A binder at this site on a bacterial muconolactone isomerase domain-containing protein has to handle two kinds of chemistry at once. The surface is mostly helical, with a patch of alanines and other nonpolar residues lying beside glutamines and side chains of both charges. The nonpolar patch offers shape but few polar partners, while the charged groups are costly to bury unless something pairs with them.

The target sequence is: MALFFVRATVTPPAGMPARTLYEIWDREAQAALKAMEAGVIKGLWKVAGQRVVIGILDLPDGDAIDQAIASLPIMQEMGPSVSWEVLPVRPYENFAADLRKAVSGS

The starting binder is a nanobody: EVQLVESGGGLVQAGESLRLSCAASGSIYDLFFWGWYRQPPGKQREGVAAIVLGVVPKYAESVKGRFAISKANAKNTVYLQMNSLRPEDTAVYYCKVFYGRTDYWGQGTQVTVSS

In silico complex, binder last:
Amino acid sequence: MALFFVRATVTPPAGMPARTLYEIWDREAQAALKAMEAGVIKGLWKVAGQRVVIGILDLPDGDAIDQAIASLPIMQEMGPSVSWEVLPVRPYENFAADLRKAVSGS
Amino acid sequence: EVQLVESGGGLVQAGESLRLSCAASGSIYDLFFWGWYRQPPGKQREGVAAIVLGVVPKYAESVKGRFAISKANAKNTVYLQMNSLRPEDTAVYYCKVFYGRTDYWGQGTQVTVSS
């Protein structure tokens, strides 16, 4: 298992009614809440004032990341309108432990 | 409007294996959250296994290492492989899919494990 930072940017097509976007995103939000409850999404934040969501996902690898993204309701319903940034990340405490070992073994 | 058809329940002896199937119809967003639940005699329904984000299996502690959830995307079907069955696994097993904003449940299939 590994941690991934994700950033999803939603750019609705010109002319999409606001209600249509809200209905699609509501289905996405309900799926995301279930993934949070199950511990696969470690954190998820809607960026205030922007159509951007950021989060931390706990998935085995890059293959799993791509499959998970493809399975999301928003990707099924309006995938061409959603762009992603994905970065593998480490818990900071693990990095801090590495540093302690590096400086302790002088 | 999602319909779930469960199959594979039955009577088995302790230590044996059983495979449950759940086929979904009418879903475009199938398999992003798919779960198995069970209701033991005289007890409340409890979670058993789930596939989260279409890829991540999660299990109740009581079944870890014995049960395996998997899916067949081409058949829009999820499976529960139940190995090393015990009498306490006796229950009605339900398939659940979360689709749109609604949970959809199967009719349930009886699993009975005799000692």
């Amino acid at each position: 298992m590994a941690l991934f930072f994700v950033r999803a940017t939603v750019t609705p097509p010109a002319g999409m009614p606001a209600r249509t976007l809200y209905e699609i995103w509501d289905r996405e939000a309900q799926a995301a809440l279930k993934a949070m409850e199950a511990g696969v999404i470690k954190g998820l934040w809607k960026v205030a004032g922007q159509r951007v969501v950021i989060g931390i996902l706990d998935l085995p690898d890059g293959d799993a990341i791509d499959q998970a993204i493809a399975s999301l309701p928003i990707m099924q319903e309006m995938g061409p309108s959603v762009s992603w940034e994905v970065l593998p990340v480490r818990p900071y405490e693990n990095f801090a432990a590495d540093l302690r070992k590096a400086v302790s073994g002088s | 409007e999602v319909q779930l058809v469960e199959s594979g329940g039955g009577l088995v002896q302790a230590g044996e294996s059983l495979r449950l199937s759940c086929a979904a119809s009418g879903s475009i967003y199938d398999l992003f959250f798919w779960g198995w639940y069970r209701q033991p005699p005289g007890k409340q329904r409890e979670g058993v296994a789930a596939i989260v984000l279409g890829v991540v299996p999660k299990y109740a502690e009581s079944v870890k290492g014995r049960f395996a959830i998997s899916k067949a995307n081409a058949k829009n079907t999820v499976y529960l492989q139940m190995n090393s069955l015990r009498p306490e696994d006796t229950a009605v097993y339900y398939c659940k899919v979360f689709y749109g904003r609604t949970d959809y449940w199967g009719q349930g299939t009886q699993v009975t494990v005799s000692s």

All structures and binding outcomes here are computed, and none has been tested by experiment. Numbering runs sequentially along each chain and follows no antibody scheme.

In the starting model, the binder's CDR2 covers the nonpolar patch, with V52, L53 and V56 spread over target A35, A38, V40 and A68. From CDR1, Y29 lies against target Q76 and F32 against A31. CDR3 faces the charges: R101 pairs with target D26, while F98, K96 and D103 surround target K34. This design is the first running best.

The first mutant combines V52N and L53V in CDR2, and its predicted affinity stands far below that of the running best. V52 had covered target A35, A38 and V40, while L53 reached A35, V40 and A68 and made a backbone hydrogen bond to S71. The mutant cannot be placed reliably on the target. A polar amide and a shortened side chain plausibly cover this patch poorly, though their effects cannot be separated.

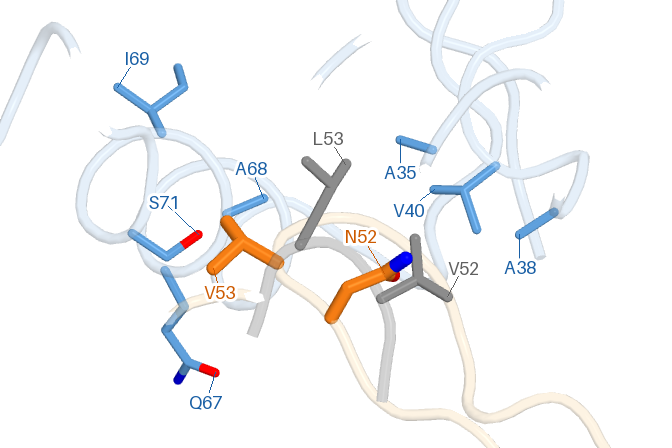
V52N and L53V laid onto the earlier pose near target A35, A38, V40, A68 and S71, with old side chains gray, new ones orange and target residues blue. These views use one predicted model apiece and draw its polar contacts as dashes; the text follows the consensus of the predictions, so the two can differ.

Where F98V and G100D are made in CDR3, predicted affinity slips. The F98 ring had rested against target Q30, A31 and K34, and G100 only grazed R27 and Q30. No dependable binding geometry emerges for the mutant. Losing the ring's surface or the glycine's backbone freedom could each be responsible.

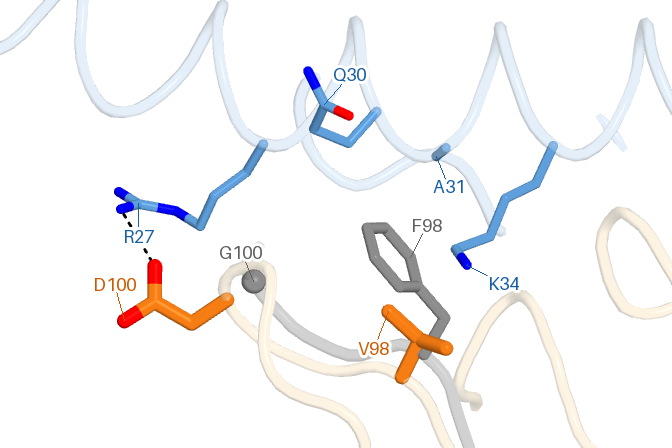
F98V and G100D with target R27, Q30, A31 and K34.

Pairing P57A in CDR2 with D103E in CDR3 raises predicted affinity by a large margin. P57 had no lasting contact and the alanine just brushes target A38, while the glutamate gives up the salt bridge that D103 made with K34. Elsewhere, binder F32, Y99 and R101 gain contact with target K34, R27 and Q30 respectively. R101 also escapes the like charge of R27, though L53 leaves V40. The substituted residues' own contacts do not explain the gain, which may come from the loops settling differently. Both substitutions are carried forward.

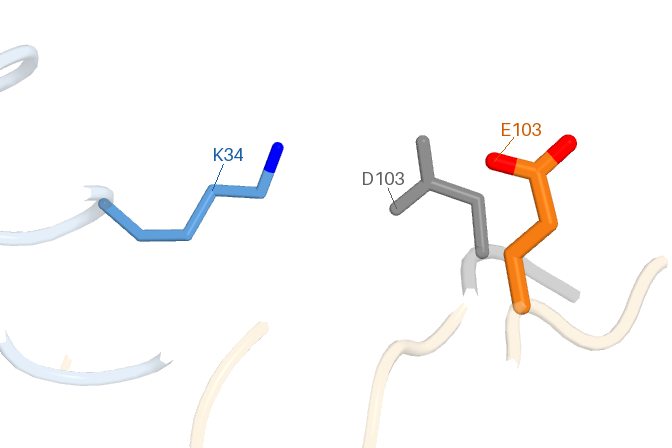
D103E with target K34.

Y29W in CDR1, together with G100D, probably leaves the binder holding the target less tightly. The tyrosine lay against target Q76 and E77, whereas the larger tryptophan only skims Q76. D100 forms a salt bridge with target R27, and binder R101 adds one with E23, but Y99 loses its contact with R27. The new ion pairs apparently do not repay what is disturbed.

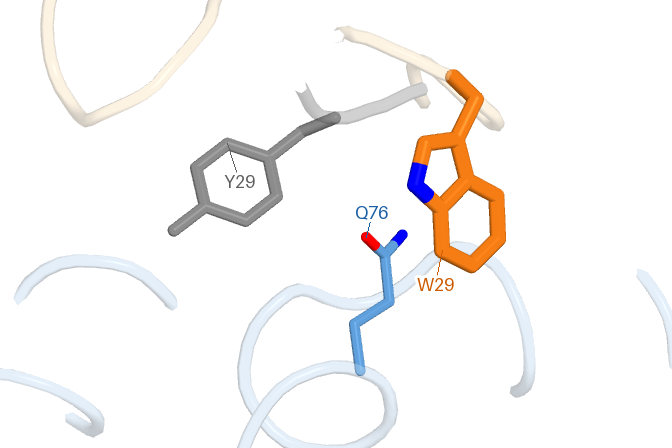
Y29W beside target Q76, with the old binder laid onto the new pose.

For the CDR3 mutant Y99K with R101K, the computed result is a heavy loss relative to the running best. Y99 had spanned target R27 and P73 and hydrogen-bonded to E77, while R101 lay along D26 and Q30, forming a salt bridge with the aspartate. The double lysine mutant has no trustworthy pose. Lysine could in principle pair with either acid, but it lacks the flat surfaces of a phenol ring or a guanidinium group.

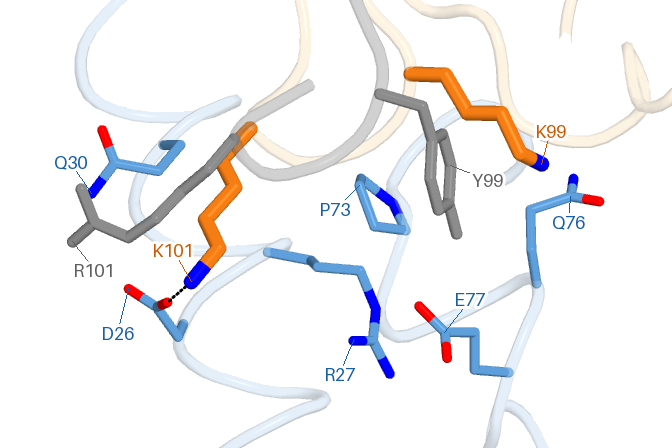
Y99K and R101K with target D26, R27, Q30, P73 and E77.

Predicted affinity after F98M and Y99D falls well short of the running best. These substitutions remove the ring resting on target K34 and the one spanning R27 and P73, and the model no longer settles on a complex. An aspartate at 99 would be short and possibly repelled by target E77, although the methionine may share the blame.

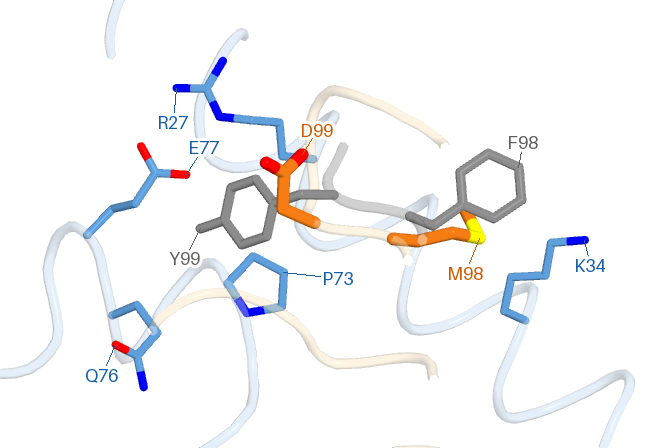
F98M and Y99D with target R27, K34, P73 and E77.

With R101K alone, modelled affinity drops. The lysine keeps both the salt bridge to target D26 and the contact with Q30, so charge seems to be only part of what arginine supplies. Its broader head, with more hydrogen-bond donors, may fit this spot better. The loss is milder than in the double lysine mutant, which implies that Y99K does harm of its own there.

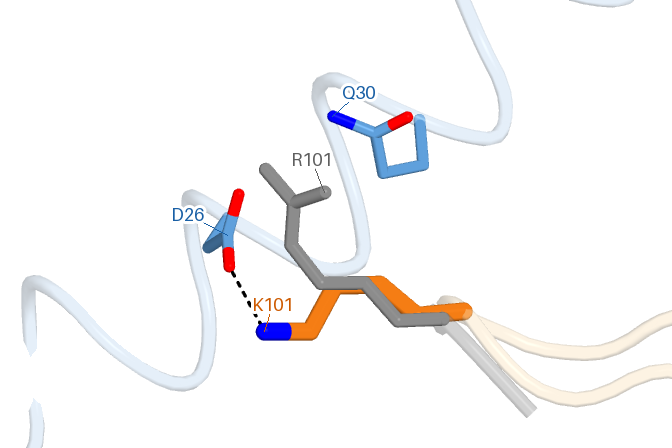
R101K with target D26 and Q30.

Combining Y99Q with R101K lowers predicted affinity. K101 still pairs with target D26 and touches R27 and Q30, but the glutamine keeps none of the tyrosine's contacts. CDR1 shifts as well: binder Y29 leaves target Q76 and E77, and binder D30 moves against P73 and the like-charged E77. Since R101K is already unfavorable, the glutamine's own cost is uncertain.

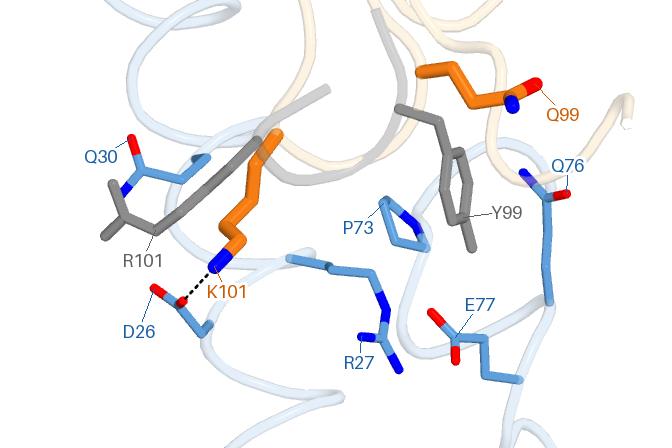
Y99Q and R101K with target D26, R27, Q30, P73 and E77.

F32N in CDR1 and L53Q in CDR2 are expected to leave the binder attached far less tightly. In the running best, F32 touches target A31, K34 and P73, and L53 sits among A35, A68 and L72. With amides at both positions, no convincing arrangement is found. The likely difficulty is that polar groups must shed water against a largely nonpolar surface that offers little in return.

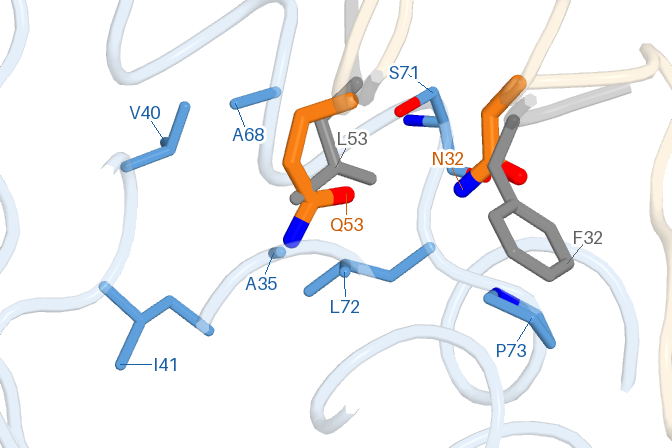
F32N and L53Q with target A35, V40, A68, L72 and P73.

For F32Y by itself, the prediction is a gain in binding over the running best. The ring stays against target A31 and P73 but leaves K34, and binder L53 recovers its contact with V40. No hydrogen bond appears for the new hydroxyl, so the benefit may come from a small reseating of the ring and the neighboring CDR2. Y32 is carried forward.

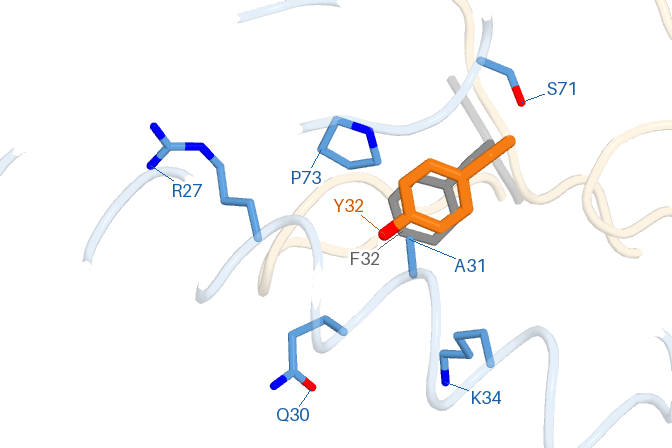
F32Y with target A31, K34, S71 and P73.

After D30L in CDR1 and F98D in CDR3, predicted affinity stands above that of the running best. Position 30 keeps its backbone hydrogen bond to target Q76, and the leucine now lies against that residue too. D98 replaces a ring's contact with target K34 by a salt bridge. Binder Y32 and L53 engage S71 and V52 meets V40, while L53 and V55 let go of L72 and L59. Removing an acid near target E77 and adding one beside K34 both make chemical sense, but neither is tested alone. The running best takes on both.

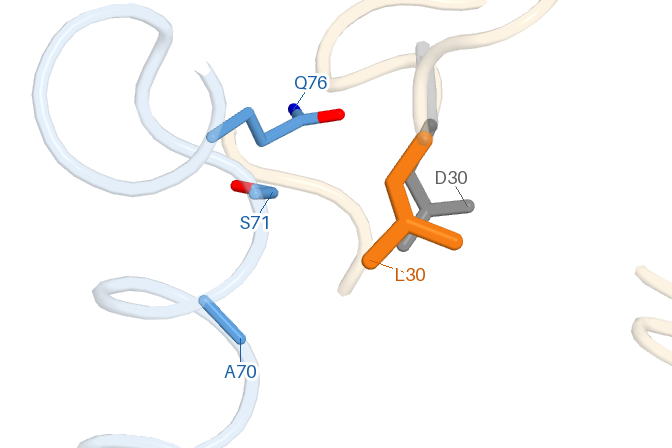
D30L with target A70, S71 and Q76.

When Y32A and G100Y are made together, computed affinity declines. The alanine retains only a faint touch on target S71, where the tyrosine covered A31, S71 and P73. Y100 makes new contacts along D26, R27 and Q30, including a hydrogen bond to D26, and binder F33 gains A31 and A35. However, L30 and Y99 lose their nonpolar contacts with target Q76 and E77. A ring added at 100 does not appear to compensate for the one removed at 32.

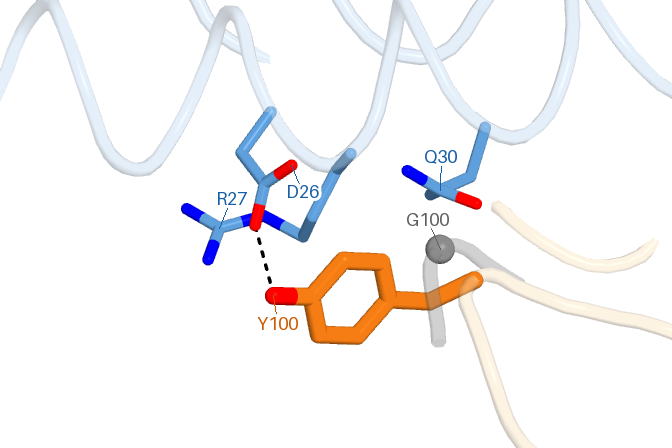
G100Y with target D26, R27 and Q30.

Y32F with Y99D cuts predicted affinity sharply. The phenylalanine returns to target A31 and K34, abandoning S71 and P73. D99 hardly reaches P73 and loses the tyrosine's hold on R27 and E77. Binder R101 parts from D26 and ends up beside the like-charged R27, while E103 gains a salt bridge to K34. Reversing a favorable substitution presumably contributes, but both mutants containing Y99D fare very badly, suggesting that the tyrosine helps position CDR3.

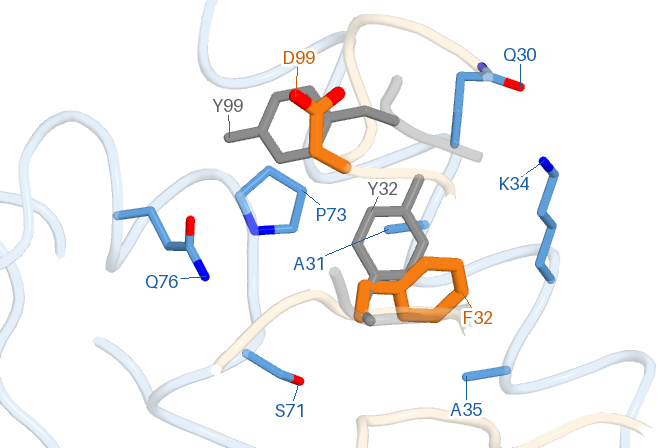
Y32F and Y99D with target A31, K34, S71, P73 and Q76.

G100A alone probably leaves the binder gripping the target much less tightly. The added methyl meets target R27, which glycine only approached, but both neighbors suffer: Y99 no longer lies against R27 and E77, and R101 loses its close fit against D26. Every mutant that replaces this glycine does worse, so the loop may need a backbone shape that glycine adopts most easily. Bulk alone is a poor explanation, since the mutant carrying tyrosine here loses less.

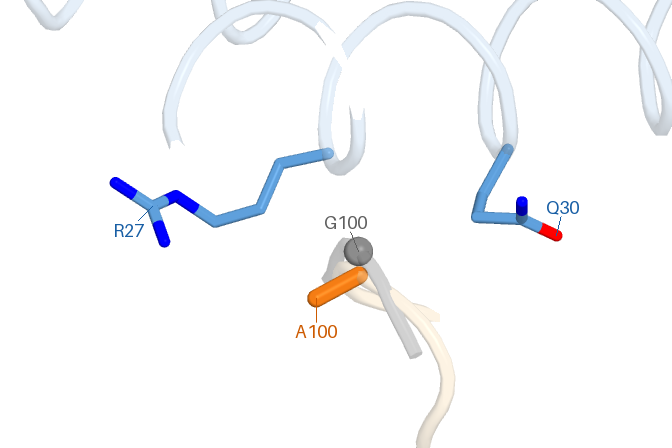
G100A with target R27 and Q30.

The computed outcome for R101L is a large loss of binding relative to the running best. Leucine still touches target Q30 but cannot make the salt bridge to D26, and binder L30 shifts its side chain from Q76 to S71. Taken with the milder loss for lysine, this suggests that the positive charge matters greatly and that arginine presents it best.

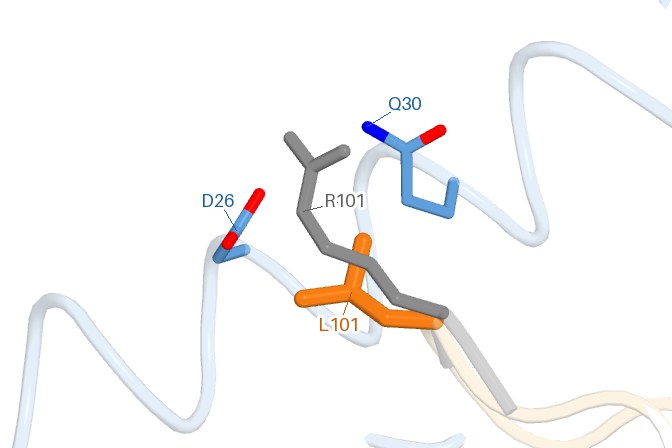
R101L with target D26 and Q30.

Predicted affinity after V52Y and V56Y in CDR2 is about level with that of the running best. Y52 keeps target A38 and trades A35 and V40 for K34, while Y56 keeps V40 and extends to M1. Binder K58 gains contact with A38, and R101 sits less closely against D26. These positions seem to have room for rings, but with no net benefit the valines stay.

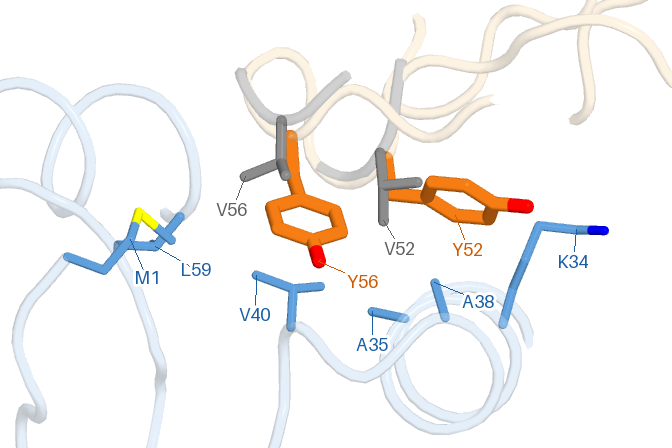
V52Y and V56Y with target M1, K34, A35, A38 and V40.

Where F33R is made in CDR1, predicted affinity falls steeply. The phenylalanine had rested against target K34, and the mutant yields no credible complex. Arginine would put a positive charge next to that lysine, which already has binder K96 nearby. Repulsion is a reasonable guess, as is loss of the ring's support for the loop.

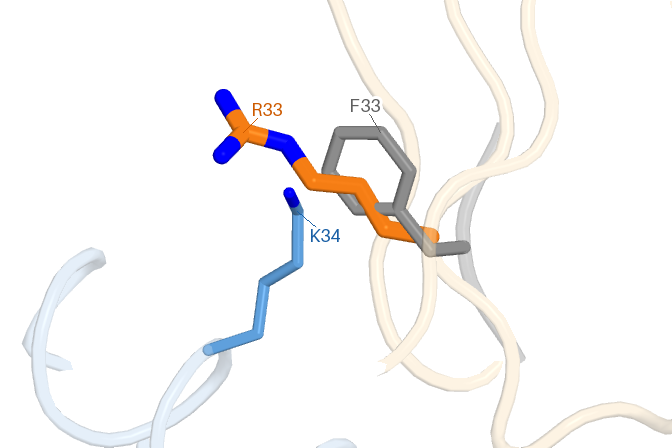
F33R laid onto the earlier design's pose, beside target K34.

The best design overall carries D30L, F32Y, P57A, F98D and D103E. It is predicted to bind far better than the starting nanobody, and its interface is modelled with confidence.

Its sequence is: EVQLVESGGGLVQAGESLRLSCAASGSIYLLYFWGWYRQPPGKQREGVAAIVLGVVAKYAESVKGRFAISKANAKNTVYLQMNSLRPEDTAVYYCKVDYGRTEYWGQGTQVTVSS

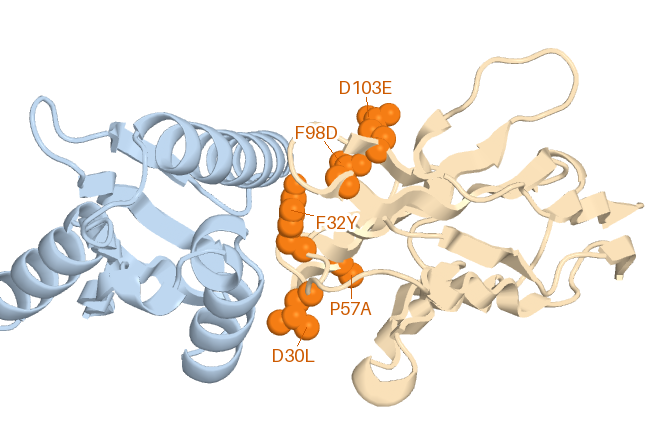
The final complex, with the target pale blue, the binder pale orange and the side chains that differ from the start as orange spheres.

On this target, the predictions favor nonpolar coverage in the middle and well-matched charges alongside. Binder V52, L53 and V56 cover the target's A35, A38, V40 and A68, with tyrosines tolerated as a pair at 52 and 56. Position 32 does best as a tyrosine over target A31, S71 and P73. Target K34 is well served by phenylalanine at 33 and aspartate at 98, and target Q76 by tyrosine at 29 and leucine at 30, although the aspartate and leucine are only supported jointly. The same caution applies to A57 and E103, which help together despite making little contact.

In CDR3, the models prefer tyrosine at 99 to span target R27, P73 and E77, glycine at 100, and arginine at 101 to pair with D26. They argue against amides over the nonpolar patch, a positive charge at 33, charged replacements at 99 and any side chain at 100. A new salt bridge or hydrogen bond deserves a second look if it displaces its neighbors, because several mutants gain one and are still predicted to bind less well.